# Fifteen residues of contact: a nanobody on a CobH/CbiC domain

## The target and its site

The target is a bacterial protein with a precorrin-8X methylmutase CobH/CbiC domain, a family that works in cobalamin (vitamin B12) biosynthesis. The binder is a nanobody, a single antibody domain that reaches its target mainly through three loops, CDR1 to CDR3.

Target: MTGNGLSKLPVTGSAIEELSHRIIDRRLDSEKLPPEKHAVYRRIIHSTADFSFIDSLRIHDNAIEAGIKALRQGAPIICDVYMVAAGITRTAKEKICCINDPQVINRAKEEGCTRAAAAVIHLADRIAGSIFVVGNAPTALWKLMEIIQNGCRAPALIVGLPVGFVGAHESKTALWKSGLCCITNESPRGGSPAAAAAVNALALLAKQNIQDVKNPVPGA

Starting binder: QVQLVESGGGSVQAGGSLRLSCAASGYTKNIIGMAWFRQAPGKGDERVAVIYKVGAYTNYADSVKGRFTISQDNAKNTVYLQMNSLKPEDTALYYCASISSSSPPLEFGNWGQGTQVTVSS

Predicted structure:
């Protein structure tokens, strides 16, 4: 009865979150991650309850800095599905998801492609400098990389965490090998909670840096 | 509709080389990747190699790594399989398949007829 730790469960939501973070931090300590990467890993693992992300996550060297800068500058956050947009709760910045727009549905029929791929085409003029978030549809990630290869200017950051065994894992490996500024994972696993958590981690980091007090320049 | 036509099969002695081609025609603009499969006599299908248009992602079966190379010519909608250091166990019907972004889930939705490769010892 006492061996499973039930007698030590916290009684409040914030106390439960603190315990979850301590458990996760214990597992992450051996990875020796820089503090900002640690924060991203922790939030993704917390949202998914999935420690396999420790081994599968791939964060481009500039990804966290680019994401924080984009958020501070008011860059749009483009999401492949509404569940990702709904999960991004740590920023009031604009979240764009057009998967059900009539224009996107019509374009999908005209192009003979999924609505997720058609949404990428529809939003092409909003992609430069954005945070582009893919939490479900590998066809969105494939189309995004295709239009960038063909001359569309890249997002400031790609959060590429679609899920699936066919095409999704491959799209994330292709994203990682492309050198594009990204957060992704080399695994069939992913999903909207992971993608939203990545953005939420960046949003929290962006608020911390805003609160820094800088020494004023001495009087001129 | 997408049609896939293989060519380049034939007979070769062990240690030899062959180059297979798979030409796609019809409604090809939504093809995101293509793969080679093979079926040896009395055996099930094996995915030999896959290539995706974007990023040149490739993956190979362990049995052919280092000997076979998949490549693509997107202007011709054609995928190639360069097969070097062929062994008798490579004898099979080789056929290609395509992955399209036409509907979820992603799957190999179009299949070619195949081309025979025979490797004699």
């Amino acid at each position: 009865m006492t061996g499973n730790g039930l007698s030590k469960l916290p009684v409040t939501g914030s106390a439960i979150e603190e315990l979850s973070h301590r458990i996760i931090d214990r597992r992450l300590d051996s990875e020796k991650l820089p503090p900002e990467k640690h924060a991203v890993y922790r939030r993704i693992i917390h949202s998914t309850a999935d420690f396999s992300f420790i081994d599968s996550l791939r964060i481009h060297d500039n990804a966290i800095e680019a994401g924080i800068k984009a958020l501070r500058q008011g860059a749009p956050i483009i999401c492949d599905v509404y569940m990702v947009a709904a999960g991004i709760t740590r920023t009031a910045k604009e979240k764009i998801c057009c998967i059900n727009d009539p224009q996107v549905i019509n374009r999908a029929k005209e192009e003979g492609c999924t609505r997720a791929a058609a949404a990428v085409i529809h939003l092409a003029d909003r992609i430069a400098g954005s945070i582009f978030v893919v939490g479900n549809a590998p066809t969105a990630l494939w189309k995004l990389m295709e239009i960038i290869q063909n001359g569309c200017r890249a997002p400031a950051l790609i959060v590429g965490l679609p899920v699936g065994f066919v095409g999704a894992h491959e799209s994330k490996t292709a994203l990682w090998k492309s050198g594009l500024c990204c957060i992704t994972n080399e695994s069939p696993r992913g999903g909207s909670p992971a993608a939203a958590a990545a953005v939420n981690a960046l949003a929290l980091l962006a608020k911390q840096n805003i609160q820094d007090v800088k020494n004023p320049v001495p009087g001129a | 509709q997408v049609q896939l036509v293989e060519s380049g099969g034939g007979s070769v002695q062990a240690g030899g080389s062959l180059r297979l081609s798979c030409a796609a025609s019809g409604y090809t603009k939504n093809i995101i990747g293509m793969a080679w499969f093979r079926q040896a006599p009395g055996k099930g299908d094996e995915r030999v190699a896959v290539i995706y248009k974007v990023g040149a992602y490739t993956n190979y079966a362990d049995s052919v790594k280092g000997r076979f190379t998949i490549s693509q010519d997107n202007a011709k909608n054609t995928v190639y399989l360069q097969m070097n250091s062929l062994k008798p166990e490579d004898t099979a019907l080789y056929y290609c398949a395509s992955i399209s972004s036409s509907s979820p889930p992603l799957e190999f939705g179009n299949w070619g007829q195949g081309t025979q490769v025979t490797v004699s010892s």

Binder residues are numbered sequentially along the chain shown, not by an antibody scheme. Structures and verdicts alike are computed; nothing here was measured.

The site is mostly helical. It offers acidic E110 and E111, a short loop at G112, C113 and T114, a helix carrying W142, K143 and E146, and a further stretch from V166 to S178. In the starting model, CDR1 faces E111, CDR2 lies over W142 and E170, and CDR3 runs from T114 to G167. Each round tests a swap on the incumbent, the best design so far.

## CDR1 beside the acidic helix

Round 1. Does K to Y at position 29 make this binder stickier to the target?

Prediction: No, much less sticky; the incumbent stays. K29, in the binder's CDR1, packs against target E111 and forms a salt bridge with it. The model finds no reliable placement for Y29. A likely reason is charge: tyrosine cannot replace lysine's positive partner for an acidic residue.

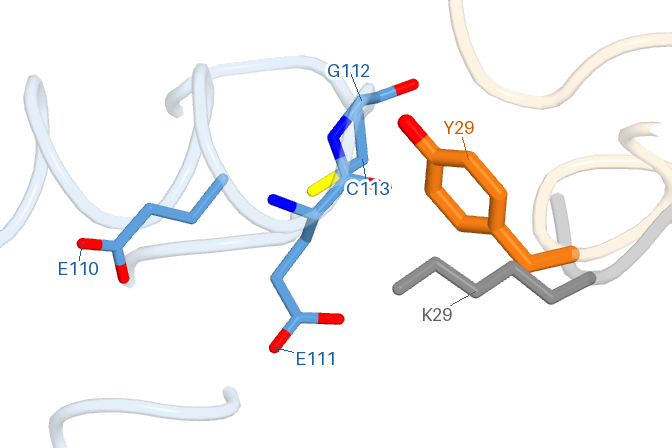
Close-up of K29Y laid onto the earlier design's pose, with target E110, E111, G112 and C113; old side chain gray, new one orange, target blue. These views use one predicted model apiece and draw its polar contacts as dashes; the description keeps to bonds found in a majority of the models.

## CDR2 and CDR3 across the helices

Round 2. Should Y to W at position 52 (CDR2), together with S to T at position 101 (CDR3), go into the affinity-maturation set?

Prediction: Yes; the pair seems to boost binding, and both swaps join the incumbent. W52 still packs on target W142 and E170 but gives up G167. T101 keeps what S101 had: a backbone-to-backbone hydrogen bond with T114 and packing on T139. Nearby, the backbone of G55 gains a hydrogen bond to Q149, and Y57 trades E170 for K177. Tryptophan's larger aromatic surface may help, but the swaps came together, so neither earns the credit alone.

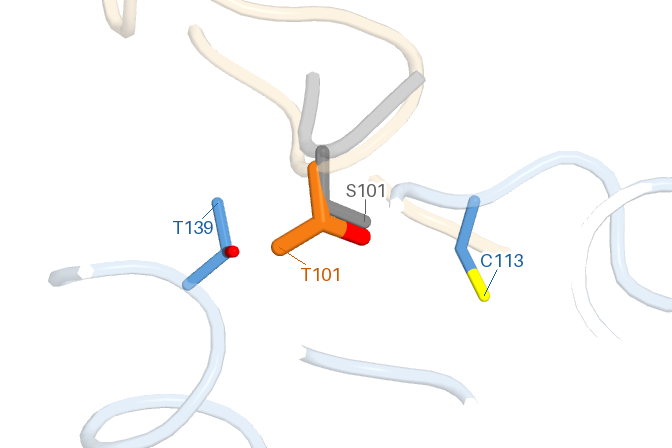
Close-up of S101T, with target C113 and T139.

Round 3. I need a binder at least as good as the incumbent. Does the variant with S to D at position 102 and N in place of S at position 103, both in CDR3, clear that bar?

Prediction: No, it falls far short, and neither swap is kept. In the incumbent, S102 lies lightly against G112, C113 and T114, and S103 against T114. Neither replacement has a trustworthy modelled position. A new negative charge at 102, close to the target's acidic E111, may be unwelcome, but the round cannot separate D102 from N103.

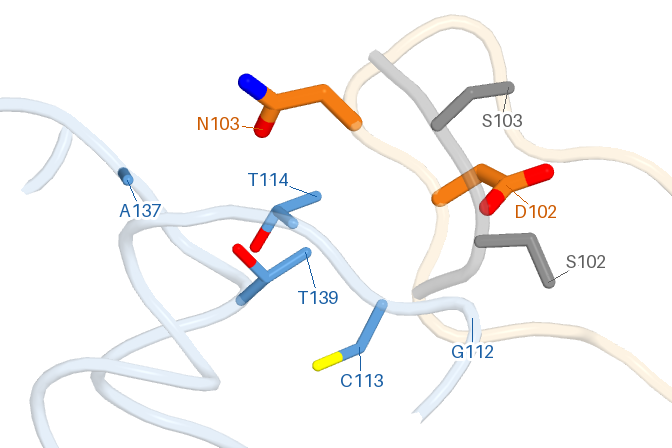
Close-up of S102D and S103N, with target G112, C113, T114, A137 and T139.

Round 4. Does Y to D at position 57, in CDR2, make this binder stickier to the target?

Prediction: No, far less sticky; Y57 stays. Its ring packs on target T173 and K177, while D57 has no dependable pose. Aspartate could in principle attract K177, yet it is small and has no aromatic surface, and that loss probably matters more.

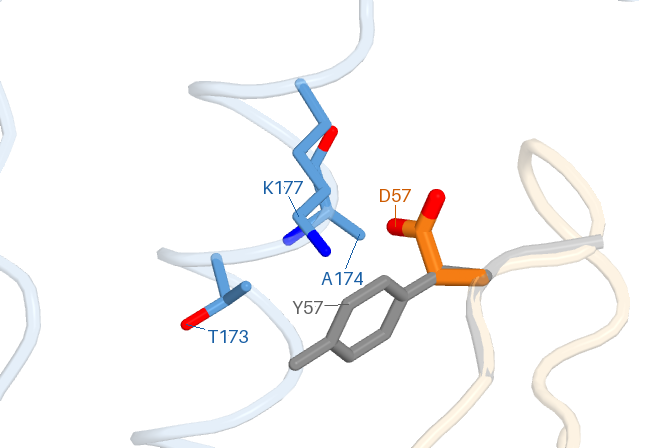
Close-up of Y57D laid onto the earlier design's pose, with target T173, A174 and K177.

Round 5. Should P to N at position 105, in CDR3, go into the affinity-maturation set?

Prediction: Yes; it seems to boost binding, and N105 is carried forward. Neither P105 nor N105 has a steady contact with the target. The change appears next door, where the backbone of L106 gains a hydrogen bond with the backbone of G167. Proline is unusually rigid, so asparagine may let the loop settle better; this is an indirect explanation, not one seen in a contact of residue 105 itself.

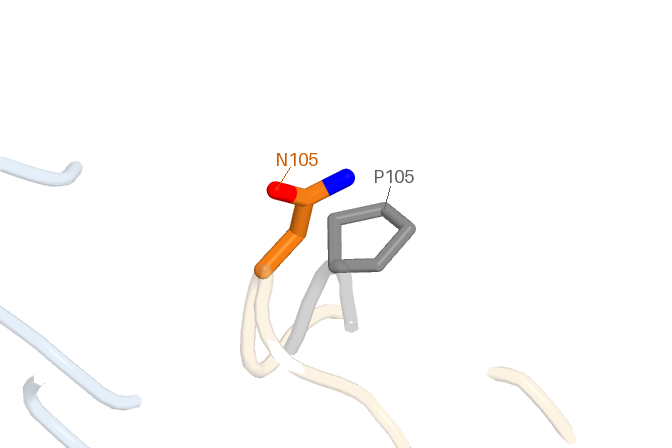
Close-up of P105N, where no target residue is close enough to be drawn.

## The glycine in CDR2

Round 6. I need a binder at least as good as the incumbent. Does the variant with G to K at position 55 clear that bar?

Prediction: No, it falls short, by a plain margin, and G55 stays. K55 keeps the backbone hydrogen bond to target Q149 and even adds packing on S178. Meanwhile Y57 loses its packing on A174 and its side-chain hydrogen bond to the backbone of S178, picking up T173 instead. Lysine's bulk may be disturbing its neighbor, at a cost greater than the new contact repays.

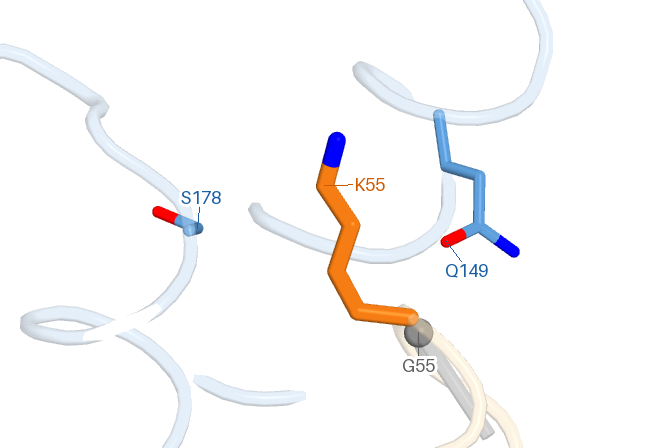
Close-up of G55K, with target Q149 and S178.

Round 7. Do K to R at position 53 and G to T at position 55, made together in CDR2, make this binder stickier to the target?

Prediction: No, much less sticky; both swaps are dropped. K53 only grazes Q149, and R53 holds no steady contact. T55 loses the backbone hydrogen bond to Q149, leaving faint touches on W142 and A174. W52 gains a hydrogen bond to E170, but Y57 again loses S178. A side chain at 55 may simply crowd this spot, though R53 could share the blame.

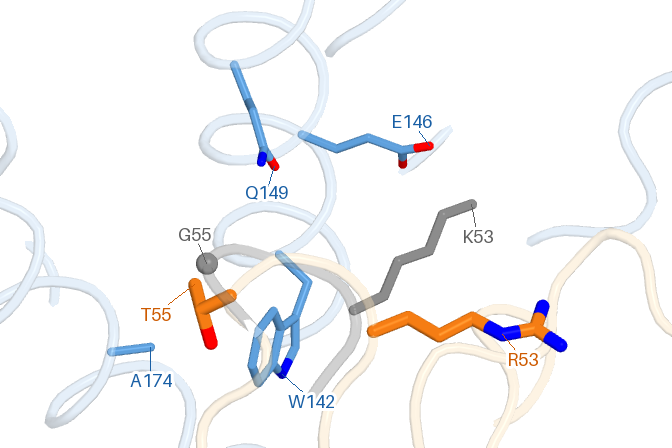
Close-up of G55T and K53R, with target W142, E146, Q149 and A174.

## CDR1 over the target's loop

Round 8. Should N to Y at position 30 go into the affinity-maturation set?

Prediction: No; it seems to undermine binding badly, and N30 stays. The asparagine side chain hydrogen-bonds to the target backbone at E111 and G112. Y30 cannot be placed with confidence. Tyrosine is polar at its tip but much larger, so it may not fit where a compact polar group does.

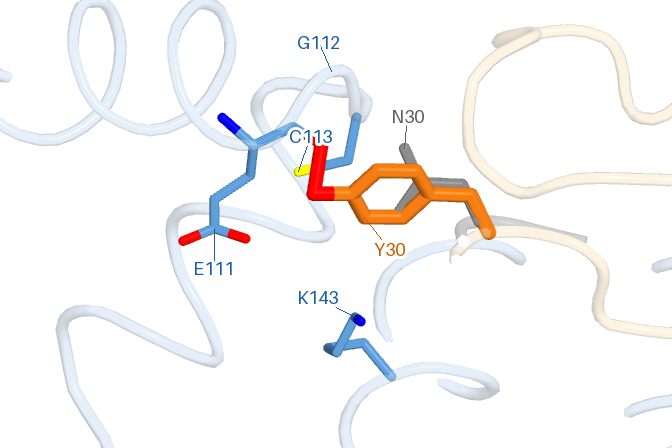
Close-up of N30Y, with target E111, G112, C113 and K143.

## CDR3 from end to end

Round 9. I need a binder at least as good as the incumbent. Does the variant with L to Y at position 106 clear that bar?

Prediction: No, it falls far short; L106 stays. Leucine packs on target P138, T139 and G167, and its backbone bonds to that of G167. The model offers no convincing pose for Y106. The likely trouble is size: a bulky ring replaces a compact, greasy side chain.

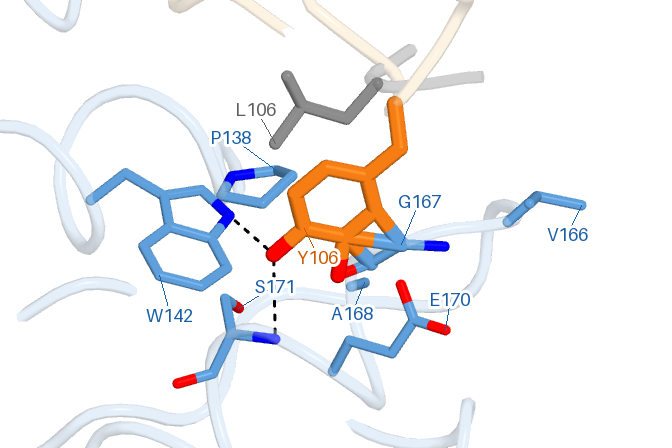
Close-up of L106Y, with target P138, W142, V166, G167, A168, E170 and S171.

Round 10. Does T to Y at position 101 make this binder stickier to the target?

Prediction: Yes, much stickier, and Y101 enters the incumbent. T101 packed only on T139. Y101 covers C113, A117, T139, W142, K143 and E146, while its side chain hydrogen-bonds to E146 and to the backbone of W142 and K143. The backbone bond with T114 survives. Elsewhere W52 gains a hydrogen bond to E170, and K29 loses its salt bridge with E111. A large aromatic ring with a polar tip plausibly suits this mixed surface.

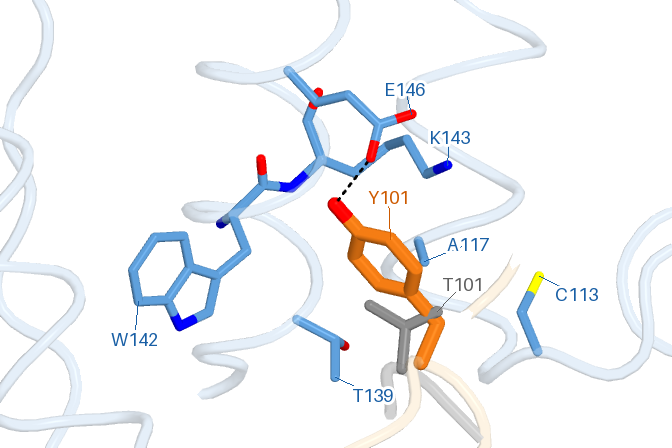
Close-up of T101Y, with target C113, A117, T139, W142, K143 and E146.

Round 11. Should Y to W at position 101 go into the affinity-maturation set?

Prediction: Optional; binding seems about unaffected, so the incumbent keeps Y101. W101 still packs on C113, A117, W142 and K143 and keeps the T114 backbone bond. It gives up T139, E146 and the side-chain hydrogen bonds, while Y27 and N30 lose bonds to the backbone of E111. Small gains appear at Y57 and S102. Broad aromatic surface may be what the two residues share, but the contacts alone don't explain so even a result.

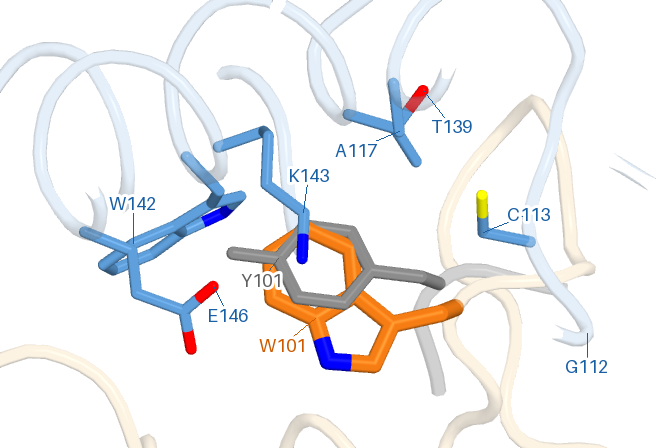
Close-up of Y101W, with target G112, C113, A117, T139, W142, K143 and E146.

## CDR2 and CDR3 revisited

Round 12. I need a binder at least as good as the incumbent. Does the variant with W to K at position 52 clear that bar?

Prediction: No, it falls far short; W52 stays. Tryptophan packs on W142, G167 and E170 and hydrogen-bonds to E170. K52 has no credible modelled pose. Its positive charge might have suited E170, but it lacks the aromatic surface that faces W142, probably the larger loss.

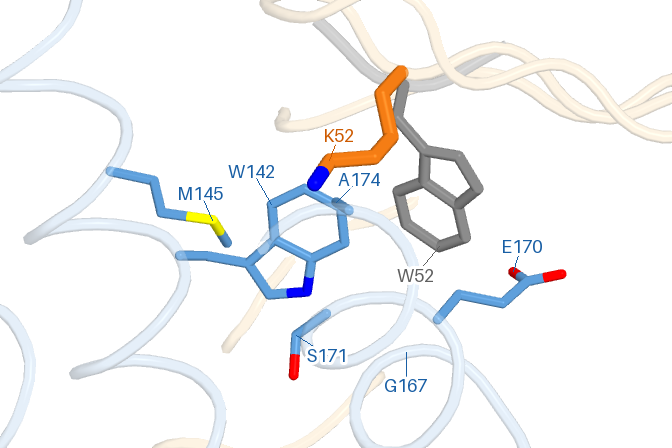
Close-up of W52K laid onto the earlier design's pose, with target W142, M145, G167, E170, S171 and A174.

Round 13. Do N to L at position 59 (CDR2) and Y to S at position 101 (CDR3), made together, make this binder stickier to the target?

Prediction: No, far less sticky; neither is kept. N59 merely brushes E170, whereas Y101 holds the broad set of contacts described above. Neither new residue is placed reliably. Losing the tyrosine ring is the more obvious damage, but this pair cannot prove it.

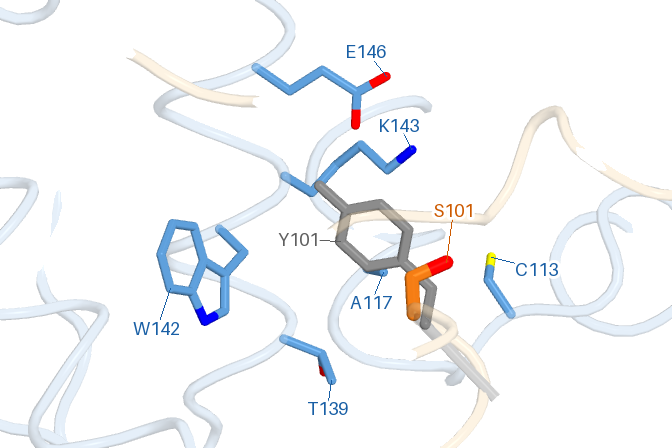
Close-up of Y101S, with target C113, A117, T139, W142, K143 and E146.

Round 14. Should Y to E at position 57 (CDR2), with S to I at position 102 (CDR3), go into the affinity-maturation set?

Prediction: No; the pair seems to undermine binding severely, and both are dropped. Y57 packs on A174 and K177 and hydrogen-bonds to the backbone of S178; S102 sits lightly by G112, C113 and T114. Neither replacement has a confident position. Glutamate, like aspartate earlier, lacks an aromatic ring, though I102 may also contribute.

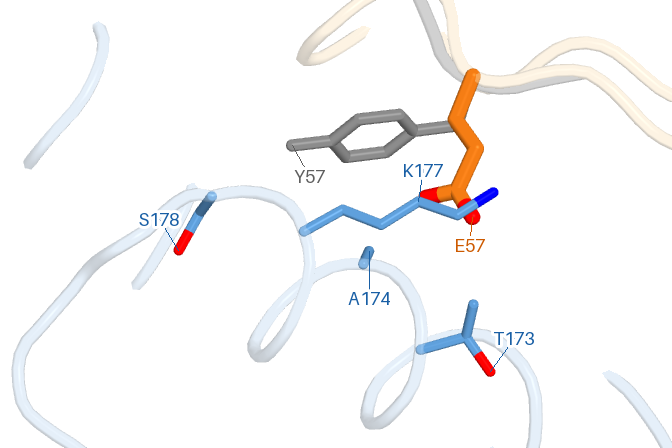
Close-up of Y57E laid onto the earlier design's pose, with target T173, A174, K177 and S178.

Round 15. I need a binder at least as good as the incumbent. Does the variant with only Y to S at position 101 clear that bar?

Prediction: No, it falls far short, and Y101 stays. S101 keeps packing on C113 and the backbone bond with T114, but the rest of tyrosine's contacts vanish. Y27 also loses its contacts with E111, and L106 its backbone bond with G167. Serine is probably too small to cover this surface. The swap alone is enough for a large predicted loss, leaving the effect of L59 unresolved.

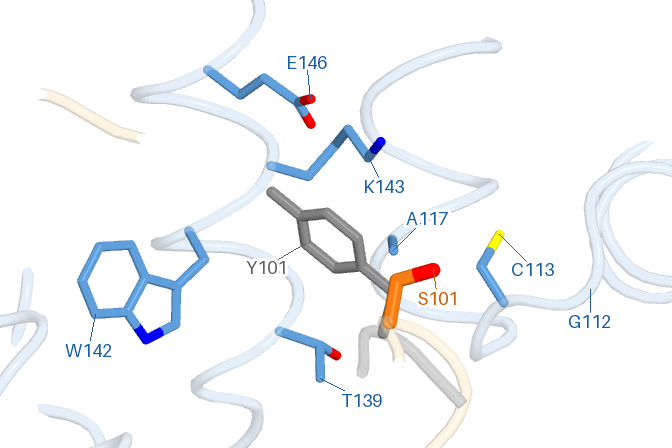
Close-up of Y101S, with target G112, C113, A117, T139, W142, K143 and E146.

## The finished design

The overall best is the incumbent from round 10. It differs from the start by W52, Y101 and N105, and is predicted to be far better.

Final binder: QVQLVESGGGSVQAGGSLRLSCAASGYTKNIIGMAWFRQAPGKGDERVAVIWKVGAYTNYADSVKGRFTISQDNAKNTVYLQMNSLKPEDTALYYCASISYSSPNLEFGNWGQGTQVTVSS

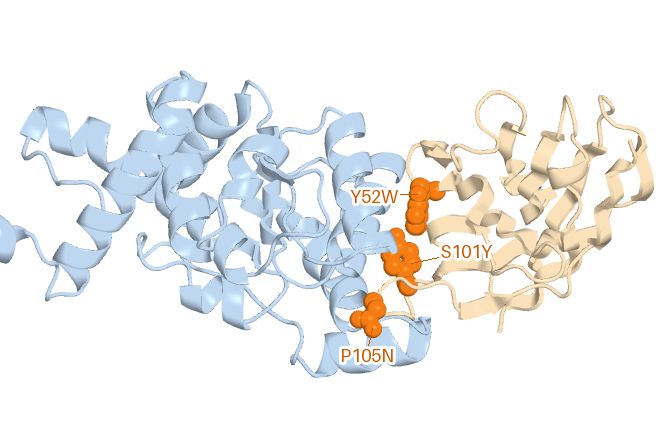
The whole final complex, target pale blue and binder pale orange, with side chains that differ from the start as orange spheres.

## What this target wants from a binder

The predictions favor a large aromatic residue at 101, over C113, A117, W142 and K143. Tyrosine and tryptophan score alike there; threonine is much weaker than tyrosine, and so is serine. Position 52 favors an aromatic facing W142 and E170: lysine fails, while tryptophan's edge over tyrosine was seen only alongside another swap. Position 57 favors tyrosine near A174, K177 and S178, and acids look poor, though glutamate was tried only in a pair.

At 106, leucine suits the P138, T139 and G167 patch better than tyrosine. At 30, compact asparagine suits the backbone of E111 and G112 better than tyrosine. Glycine is the safest choice at 55: lysine is worse, and threonine failed alongside R53. Asparagine at 105 beats proline without touching the target.

Lysine at 29 outdid tyrosine in the starting design, although its salt bridge with E111 is absent from the final model. Changes at 102 and 103 fared badly only in combinations, so caution there is sensible but unproven. I32 and V54, which pack against the W142 helix, were never varied; keeping them is a reasonable default, not a tested lesson.